The starting design is a 90-residue minibinder that rests two helices and a trailing loop against its target, a hemerythrin domain-containing protein from an unclassified Streptomyces.

Target sequence: MRNPELRYDFTMMYVMHDALRRELGHMSALVARTDVDPREVFRTAPGWQLFKDTLHVHHSAEDVALWPGIREAVAGKPELLAVLDAMEDEHAGIDPALDAVDAAVAAGGPDDGALAAAVAQLAEGLAAHLGHEEDEGLPIVDAHATPEVMQQFGLEHGKGIGPDVSRVLPWLLEGAADSDVETTLRPLPEPVRAQYAAAWTTAFAALDRWGAPAS

Starting binder: DDVEEILEKIKEILEELREALENEPDEEEVEDIKKVAEFLLLVLLFLMGNGGDGDDERIKEIRELIKEIDEILELLVRKLFFKPPPKDDN

Computed backbone of the complex, before any changes:
């Protein structure tokens, strides 16, 4: 839930977090299906790799630029330093959860529920982290980050875009509120906005990134 | 030959835009680079639609330049879409 009292516009943070939550929901629904083998969908459809790539870009930008950029400003405040430490520790905890999903996807033999269990652990851990960051991390950023730190965070995030922009932009914006879509698109070059509207959303929807829906 | 001169000028401008993007441009410079890239794309699309003579090689050259502009547009997206704007004083 967004905190309207913040003075920086964190629209893109919430858009990214909501996209991650959306994908966790798709993963959770996939592993509950009985009409497909979820391991085959994780291996062959692009949804899992796109999720991992975008998650890594987001957390890496935070760990490289955002948290270090405000650590000095809060150096005399141990309770705030503890929150920053928790953000970095929670990011490091996500990697083993991703690895557990990969291991379950690669496992041979009958389905023993390992993928569903790994997805549940990833979903619980990441959702808790995203909420913790929104509730306690973003207020610290809002109070203590300089415009220079925020600019460096944005630049680092932009450098790390994994898949091409024609997939990343529709991935971010699927299901987003109209106001968030407008906020995201308005600063972009007109040819990019035109391609997004004319072609990229349709092509992205056709990817079936978590496999064909149930009949 | 006039089209070839225009294409060579566009190549020079694209190199300048890449250099400007690498040199940590401020917000006004990013906006200027965006406007120039948008204009160059319009010029190239016009030339491709009106370039009947020497079709295969000239069309290939124009497509390559459009690809270079697409790369610049991607760099601009990376600088623009995740940059939180500062708010007015509250």
């Amino acid at each position: 839930m967004r905190n309207p009292e913040l003075r920086y516009d964190f629209t893109m943070m919430y858009v990214m977090h909501d996209a991650l939550r959306r994908e966790l929901g798709h993963m959770s629904a996939l592993v509950a299906r009985t009409d497909v083998d979820p391991r085959e969908v994780f291996r062959t459809a692009p949804g899992w790799q796109l999720f991992k790539d975008t998650l890594h870009v987001h957390h890496s930008a935070e760990d490289v630029a955002l948290w270090p950029g405000i650590r000095e400003a809060v150096a005399g405040k141990p309770e705030l330093l503890a929150v920053l430490d928790a953000m970095e520790d929670e990011h490091a905890g996500i990697d083993p959860a991703l690895d557990a999903v990969d291991a379950a996807v690669a496992a041979g033999g009958p389905d023993d529920g390992a993928l569903a269990a790994a997805v549940a652990q990833l979903a619980e851990g990441l959702a808790a982290h995203l909420g913790h960051e929104e509730d306690e991390g973003l207020p610290i950023v809002d109070a203590h980050a300089t415009p220079e730190v925020m600019q460096q965070f944005g630049l680092e995030h932009g450098k790390g875009i994994g898949p091409d922009v024609s997939r990343v932009l529709p991935w971010l914006l699927e299901g987003a509120a109209d106001s968030d879509v407008e906020t995201t698109l308005r600063p972009l070059p007109e040819p990019v906005r035109a391609q997004y509207a004319a072609a990229w959303t349709t092509a992205f929807a056709a990817l079936d990134r978590w496999g064909a829906p149930a009949s | 030959d006039d089209v070839e001169e225009i294409l060579e000028k566009i190549k020079e401008i694209l190199e300048e835009l890449r250099e400007a993007l690498e040199n940590e441009p401020d917000e006004e410079e990013v906006e200027d680079i965006k406007k120039v890239a948008e204009f160059l794309l319009l010029v190239l699309l016009f030339l491709m639609g009106n370039g009947g003579d020497g079709d295969d090689e000239r069309i290939k050259e124009i497509r390559e330049l459009i690809k270079e502009i697409d790369e610049i547009l991607e760099l601009l997206v990376r600088k623009l879409f995740f940059k939180p704007p500062p708010k007015d004083d509250n």

The binder's second and third helices meet the target around Pro187 to Val192. Binder Phe81 and Phe82 lie against a largely hydrophobic surface that includes target Met12, Phe153, Ile161 and Leu172, and the loop continues to target Leu6 through Asp9.

All structures and binding outcomes here are computed predictions, not measurements. Each trial makes one or more replacements in the baseline, the best design so far.

## Trial 1: Glu38Met

Is binding better after Glu38Met, or not?

Result: Not. It is predicted to be far worse. In the second helix, Glu38 hydrogen-bonds to the backbone of target Glu190 and touches Pro189 and Pro191. Methionine cannot replace that bond, which may explain why the variant finds no reliable pose.

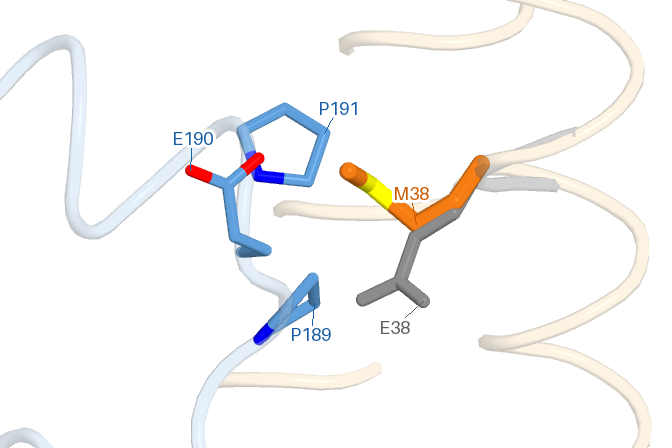
Glu38Met overlaid on the baseline pose, with the old side chain gray, the new one orange, and target Pro189, Glu190 and Pro191 blue. Here and below, any dashes link polar atoms that lie close in one sampled model; some don't hold up in repeat predictions, and the text doesn't count them.

## Trial 2: Leu76Trp and Lys87Trp

How would you characterise the effect of Leu76Trp with Lys87Trp?

Result: Unfavourable; modelled binding suffers greatly. Binder Leu76 rests on target Pro189, while Lys87 bonds to the backbone of target Leu6 and lies along Arg7 to Asp9. The variant has no dependable placement, and either bulky ring could be responsible.

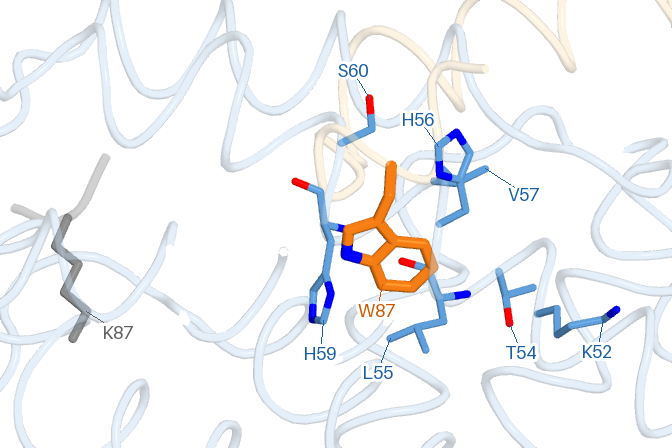
Lys87Trp overlaid on the baseline pose, with target Lys52, His56 and His59.

## Trial 3: Lys79Arg

Could you tell me whether Lys79Arg improves affinity?

Result: Yes, predicted affinity improves greatly, and this becomes the baseline. The third-helix lysine only grazes target Leu155, whereas arginine packs against it, perhaps helped by its greater reach and flat tip. Binder Phe81 meanwhile loses contact with target Met12.

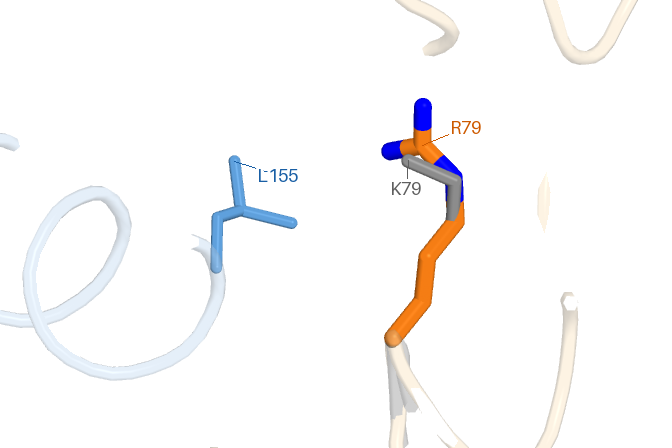
Lys79Arg beside target Leu155.

## Trial 4: Arg78Val and Phe82Tyr

How would you describe the impact of Arg78Val with Phe82Tyr?

Result: Negative, by prediction. Valine touches target Gly158 and Lys159 but gives up arginine's hydrogen bonds to the Gly158 and Ile161 backbone. Tyrosine keeps most of phenylalanine's target neighbours, trades Met16 for Gly154 and bonds to the Met13 backbone. Neither replacement can be blamed alone.

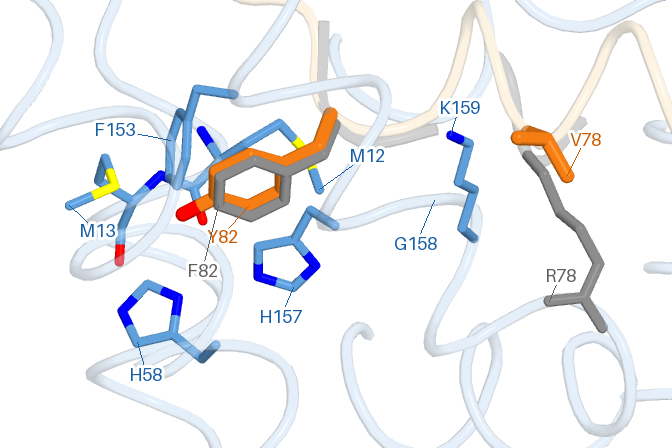
Arg78Val and Phe82Tyr with target Met12, Met13, Phe153, His157, Gly158 and Lys159.

## Trial 5: Pro86Lys

Is Pro86Lys a gain or a loss, in your view?

Result: Seemingly neither; the prediction is a wash, and the baseline stays. This loop proline has no steady partner, and lysine merely brushes target Tyr8. Small shifts elsewhere may cancel: binder Lys87, for example, gains a bond to the target Asp142 backbone but leaves Asp9.

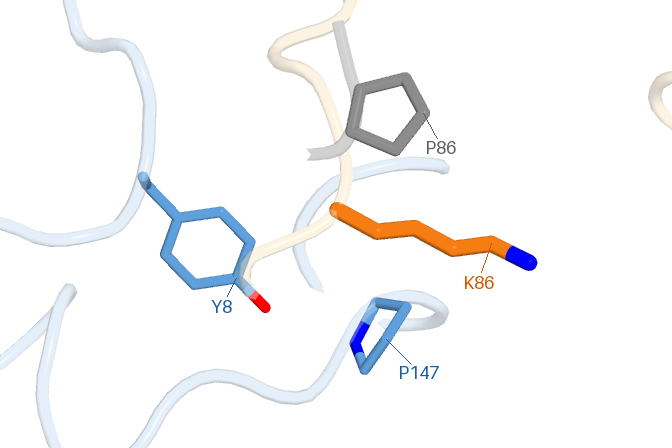
Pro86Lys with target Tyr8 and Pro147.

## Trial 6: Val77Ile and Arg78Glu

Where does Val77Ile with Arg78Glu land relative to the baseline?

Result: On par in the model, so neither is kept. Isoleucine covers the same target residues as valine, Val165 and Val192. Glutamate loses arginine's backbone bonds and lies against target Gly158 and Lys159, suggesting that those bonds are dispensable.

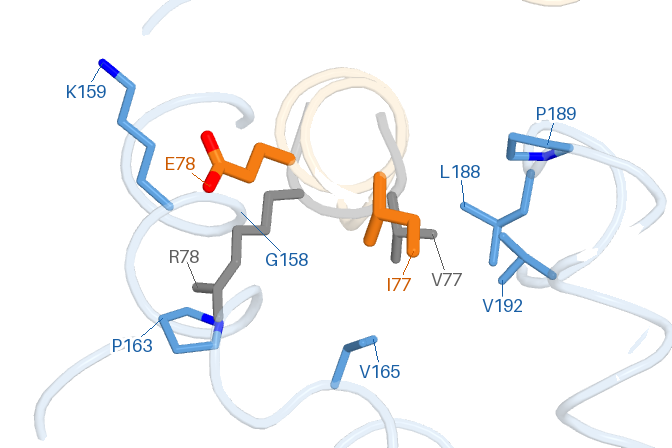
Val77Ile and Arg78Glu with target Gly158, Lys159, Val165 and Val192.

## Trial 7: Glu38Met

With Arg79 now in the binder, is binding better after Glu38Met?

Result: No, it is again computed to be far worse. No reliable pose emerges, so the improved baseline apparently still needs its polar link to target Glu190.

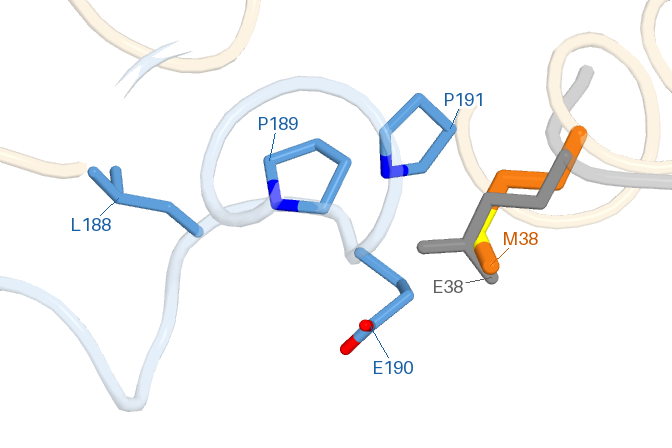
Glu38Met with target Leu188 through Pro191.

## Trial 8: Glu38Asp

What effect does Glu38Asp have on binding?

Result: Unfavourable; predicted binding falls sharply, leaving the pose uncertain. Aspartate keeps the charge but is one carbon shorter, so it probably cannot reach the backbone of target Glu190.

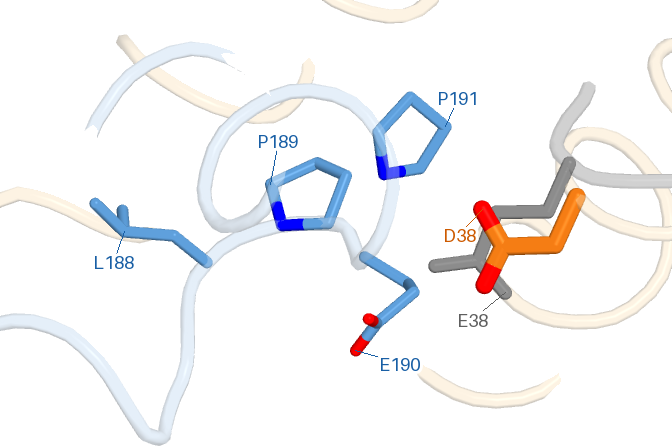
Glu38Asp with target Leu188 through Pro191.

## Trial 9: Phe82His

Does Phe82His improve affinity for the target?

Result: No, expected affinity drops steeply. At the start of the binder's loop, Phe82 nestles among target Met12, Met13, Met16, Phe153 and His157. Histidine gives no trustworthy pose, plausibly because its smaller, polar ring suits this greasy pocket poorly.

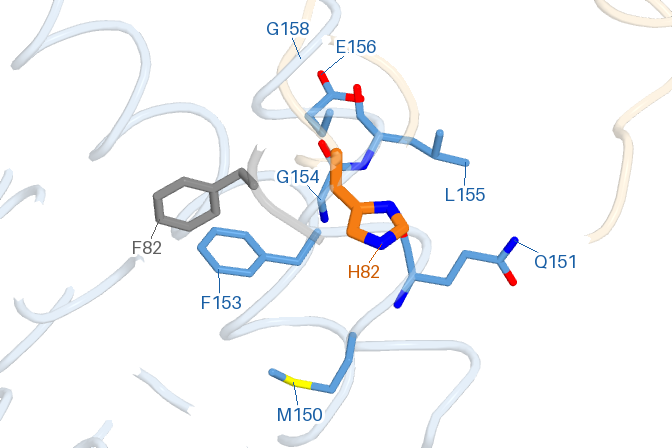
Phe82His overlaid on the baseline pose, with target Met150, Phe153 and Gly154.

## Trial 10: Phe81Tyr

How would you describe the impact of Phe81Tyr?

Result: Strongly negative, the model suggests. Phe81 ends the third helix and presses on target Ile161, Leu169 and Leu172. Tyrosine's hydroxyl may be crowded or lack a partner among these nonpolar groups, and the variant cannot be placed reliably.

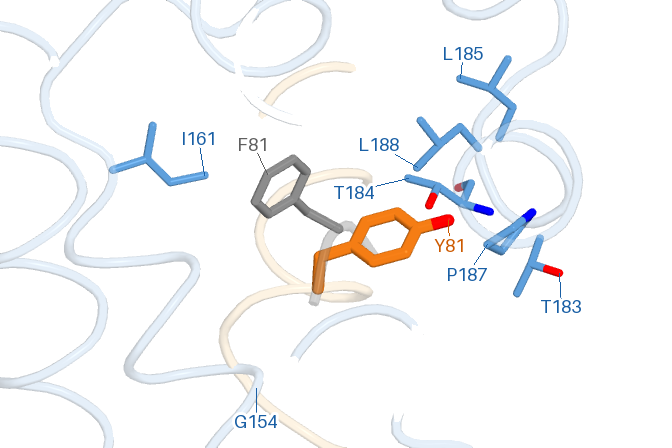
Phe81Tyr overlaid on the baseline pose, with target Ile161, Thr184 and Leu188.

## Trial 11: Phe82Asn and Asn90Trp

Is Phe82Asn with Asn90Trp a gain or a loss?

Result: Seemingly a large loss in predicted binding. The binder adopts a different pose in which neither new residue holds a target contact. Position 90 had none before, so losing the Phe82 ring is the likelier cause, though it is not tested alone here.

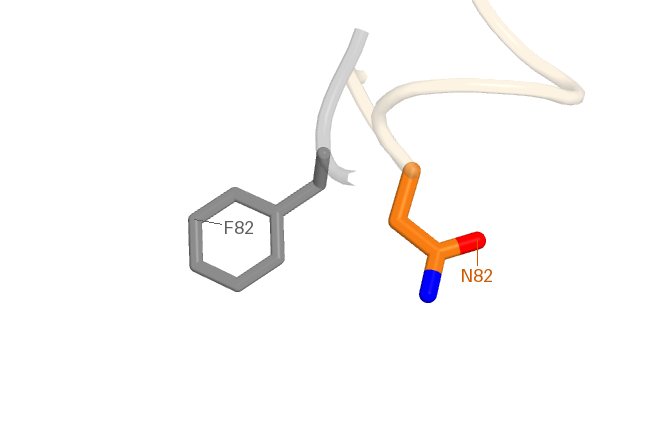
Phe82Asn, with the old binder overlaid on the new pose and no target residue near enough to draw.

## Trial 12: Lys34Arg and Asn90Gln

Where does Lys34Arg with Asn90Gln land relative to the baseline?

Result: Below it, as modelled. In the second helix, arginine keeps lysine's contacts with target Pro187 and Pro189 and adds a bond to the Leu188 backbone, but it also approaches target Arg193. Repulsion may outweigh the extra bond. Binder Gln90 makes no steady contact, although its share is unknown.

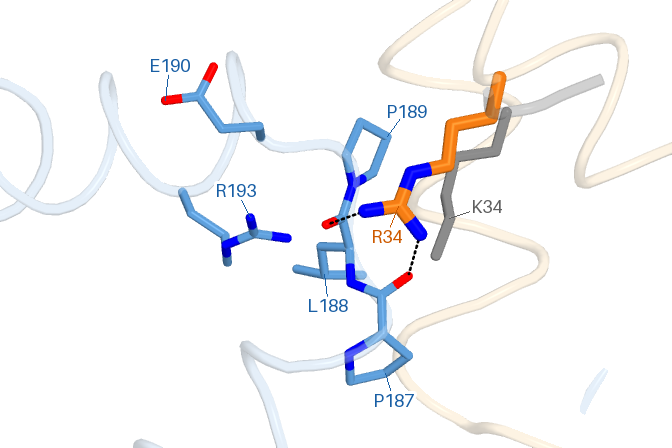
Lys34Arg with target Pro187, Leu188, Pro189 and Arg193.

## Trial 13: Phe81Ala

Is binding better after Phe81Ala, or not?

Result: Not. The prediction is far worse, with no settled pose. A methyl group presumably cannot fill the space that the ring occupies against target Ile161, Leu169 and Leu172.

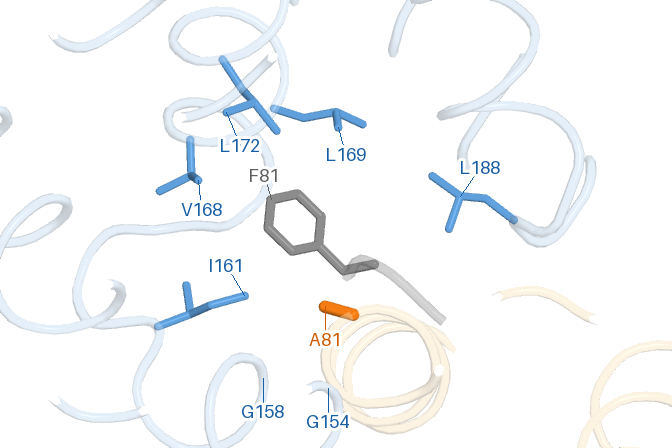
Phe81Ala overlaid on the baseline pose, with target Ile161, Val168, Leu169 and Leu172.

## Trial 14: Pro84Tyr

How would you characterise the effect of Pro84Tyr?

Result: Favourable; computed binding improves, and this becomes the baseline. The loop proline only skims target Asp9 and Met150, while tyrosine settles against Phe10, Met12, Met13, Met150 and Phe153. Covering this hydrophobic patch probably supplies the gain. Binder Phe82 gives up target Met13 and Phe153 and now reaches Ile161.

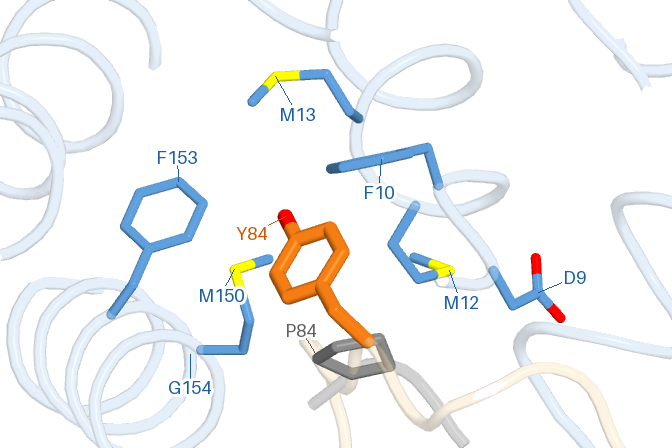
Pro84Tyr with target Phe10, Met12, Met13, Met150 and Phe153.

## Trial 15: Phe82His

With Tyr84 in the binder, does Phe82His improve affinity?

Result: No, predicted affinity again plunges. The phenylalanine now contacts target Met12, Gly154, His157, Ile161 and Leu172, and histidine yields no convincing pose. The nearby tyrosine apparently cannot make up for it.

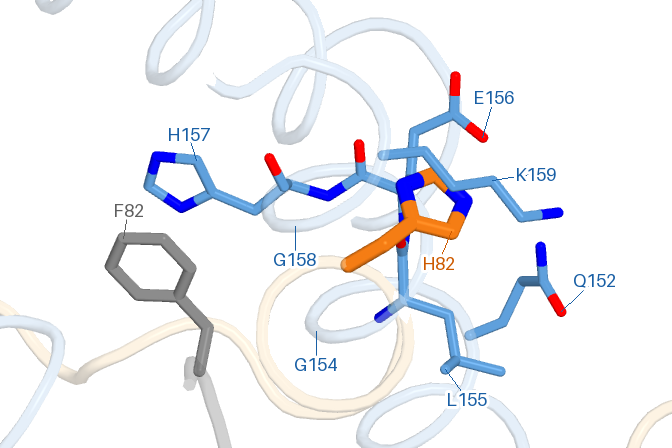
Phe82His overlaid on the baseline pose, with target Gly154, His157 and Gly158.

## Trial 16: Glu38Arg

What impact would you expect from Glu38Arg?

Result: Negligible, by prediction, so glutamate stays. Arginine trades the bond to the backbone of target Glu190 for a salt bridge with its side chain, and still touches Pro191. A polar link to Glu190 therefore seems to matter more than the sign of the charge.

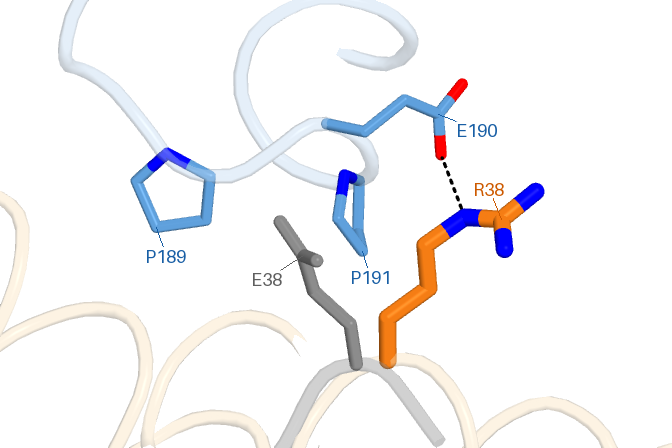
Glu38Arg with target Pro189, Glu190 and Pro191.

## Trial 17: Arg78Glu and Pro86Lys

Would you call Arg78Glu with Pro86Lys a gain or a loss?

Result: Seemingly a gain in modelled binding, and both are kept. Glutamate gives up arginine's bonds to the backbone of target Gly158, Ile161 and Gly162 and rests on Gly158 and Lys159, whose positive charge may suit it. Lysine touches target Tyr8, as the baseline's proline does, but sits near the like-charged Arg7. Neither replacement helped in its earlier setting, and the contacts do not clearly explain why the pair does now.

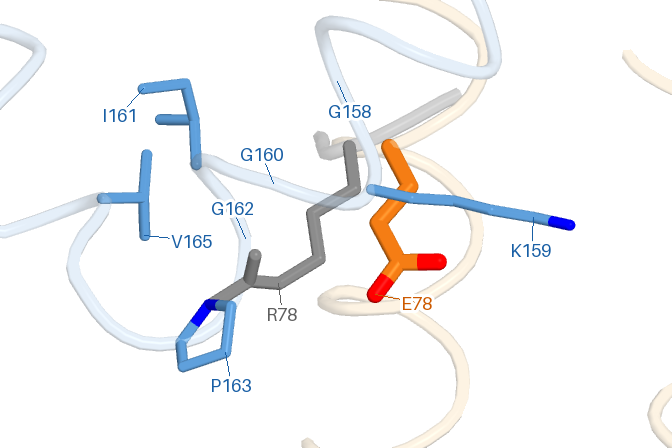
Arg78Glu with target Gly158, Lys159, Ile161 and Gly162.

## What the target wants

The best design carries Arg78Glu, Lys79Arg, Pro84Tyr and Pro86Lys. It is predicted to bind far better than the start, with a confidently modelled interface.

Final binder: DDVEEILEKIKEILEELREALENEPDEEEVEDIKKVAEFLLLVLLFLMGNGGDGDDERIKEIRELIKEIDEILELLVERLFFKYPKKDDN

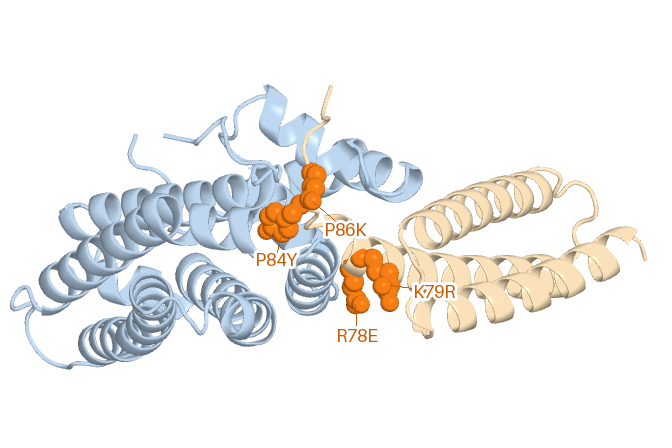
The final complex, with the target pale blue, the binder pale orange and the replaced side chains as orange spheres.

The predictions favour an aromatic core on the binder: Phe81 against target Ile161, Leu169 and Leu172, Phe82 against target Met12 and His157, and Tyr84 over target Phe10, Met13, Met150 and Phe153. Around that core, they favour arginine at binder position 79 to meet target Leu155, and a long, charged side chain at 38, glutamate or arginine, to engage target Glu190. Binder Glu78 and Lys86 are supported only as a pair, with Tyr84 present.

They argue against shrinking either phenylalanine or making it more polar, and against methionine or aspartate at 38. On the weaker evidence of paired replacements, they also favour keeping binder Lys34 over an arginine that nears target Arg193, and avoiding tryptophans together at binder positions 76 and 87.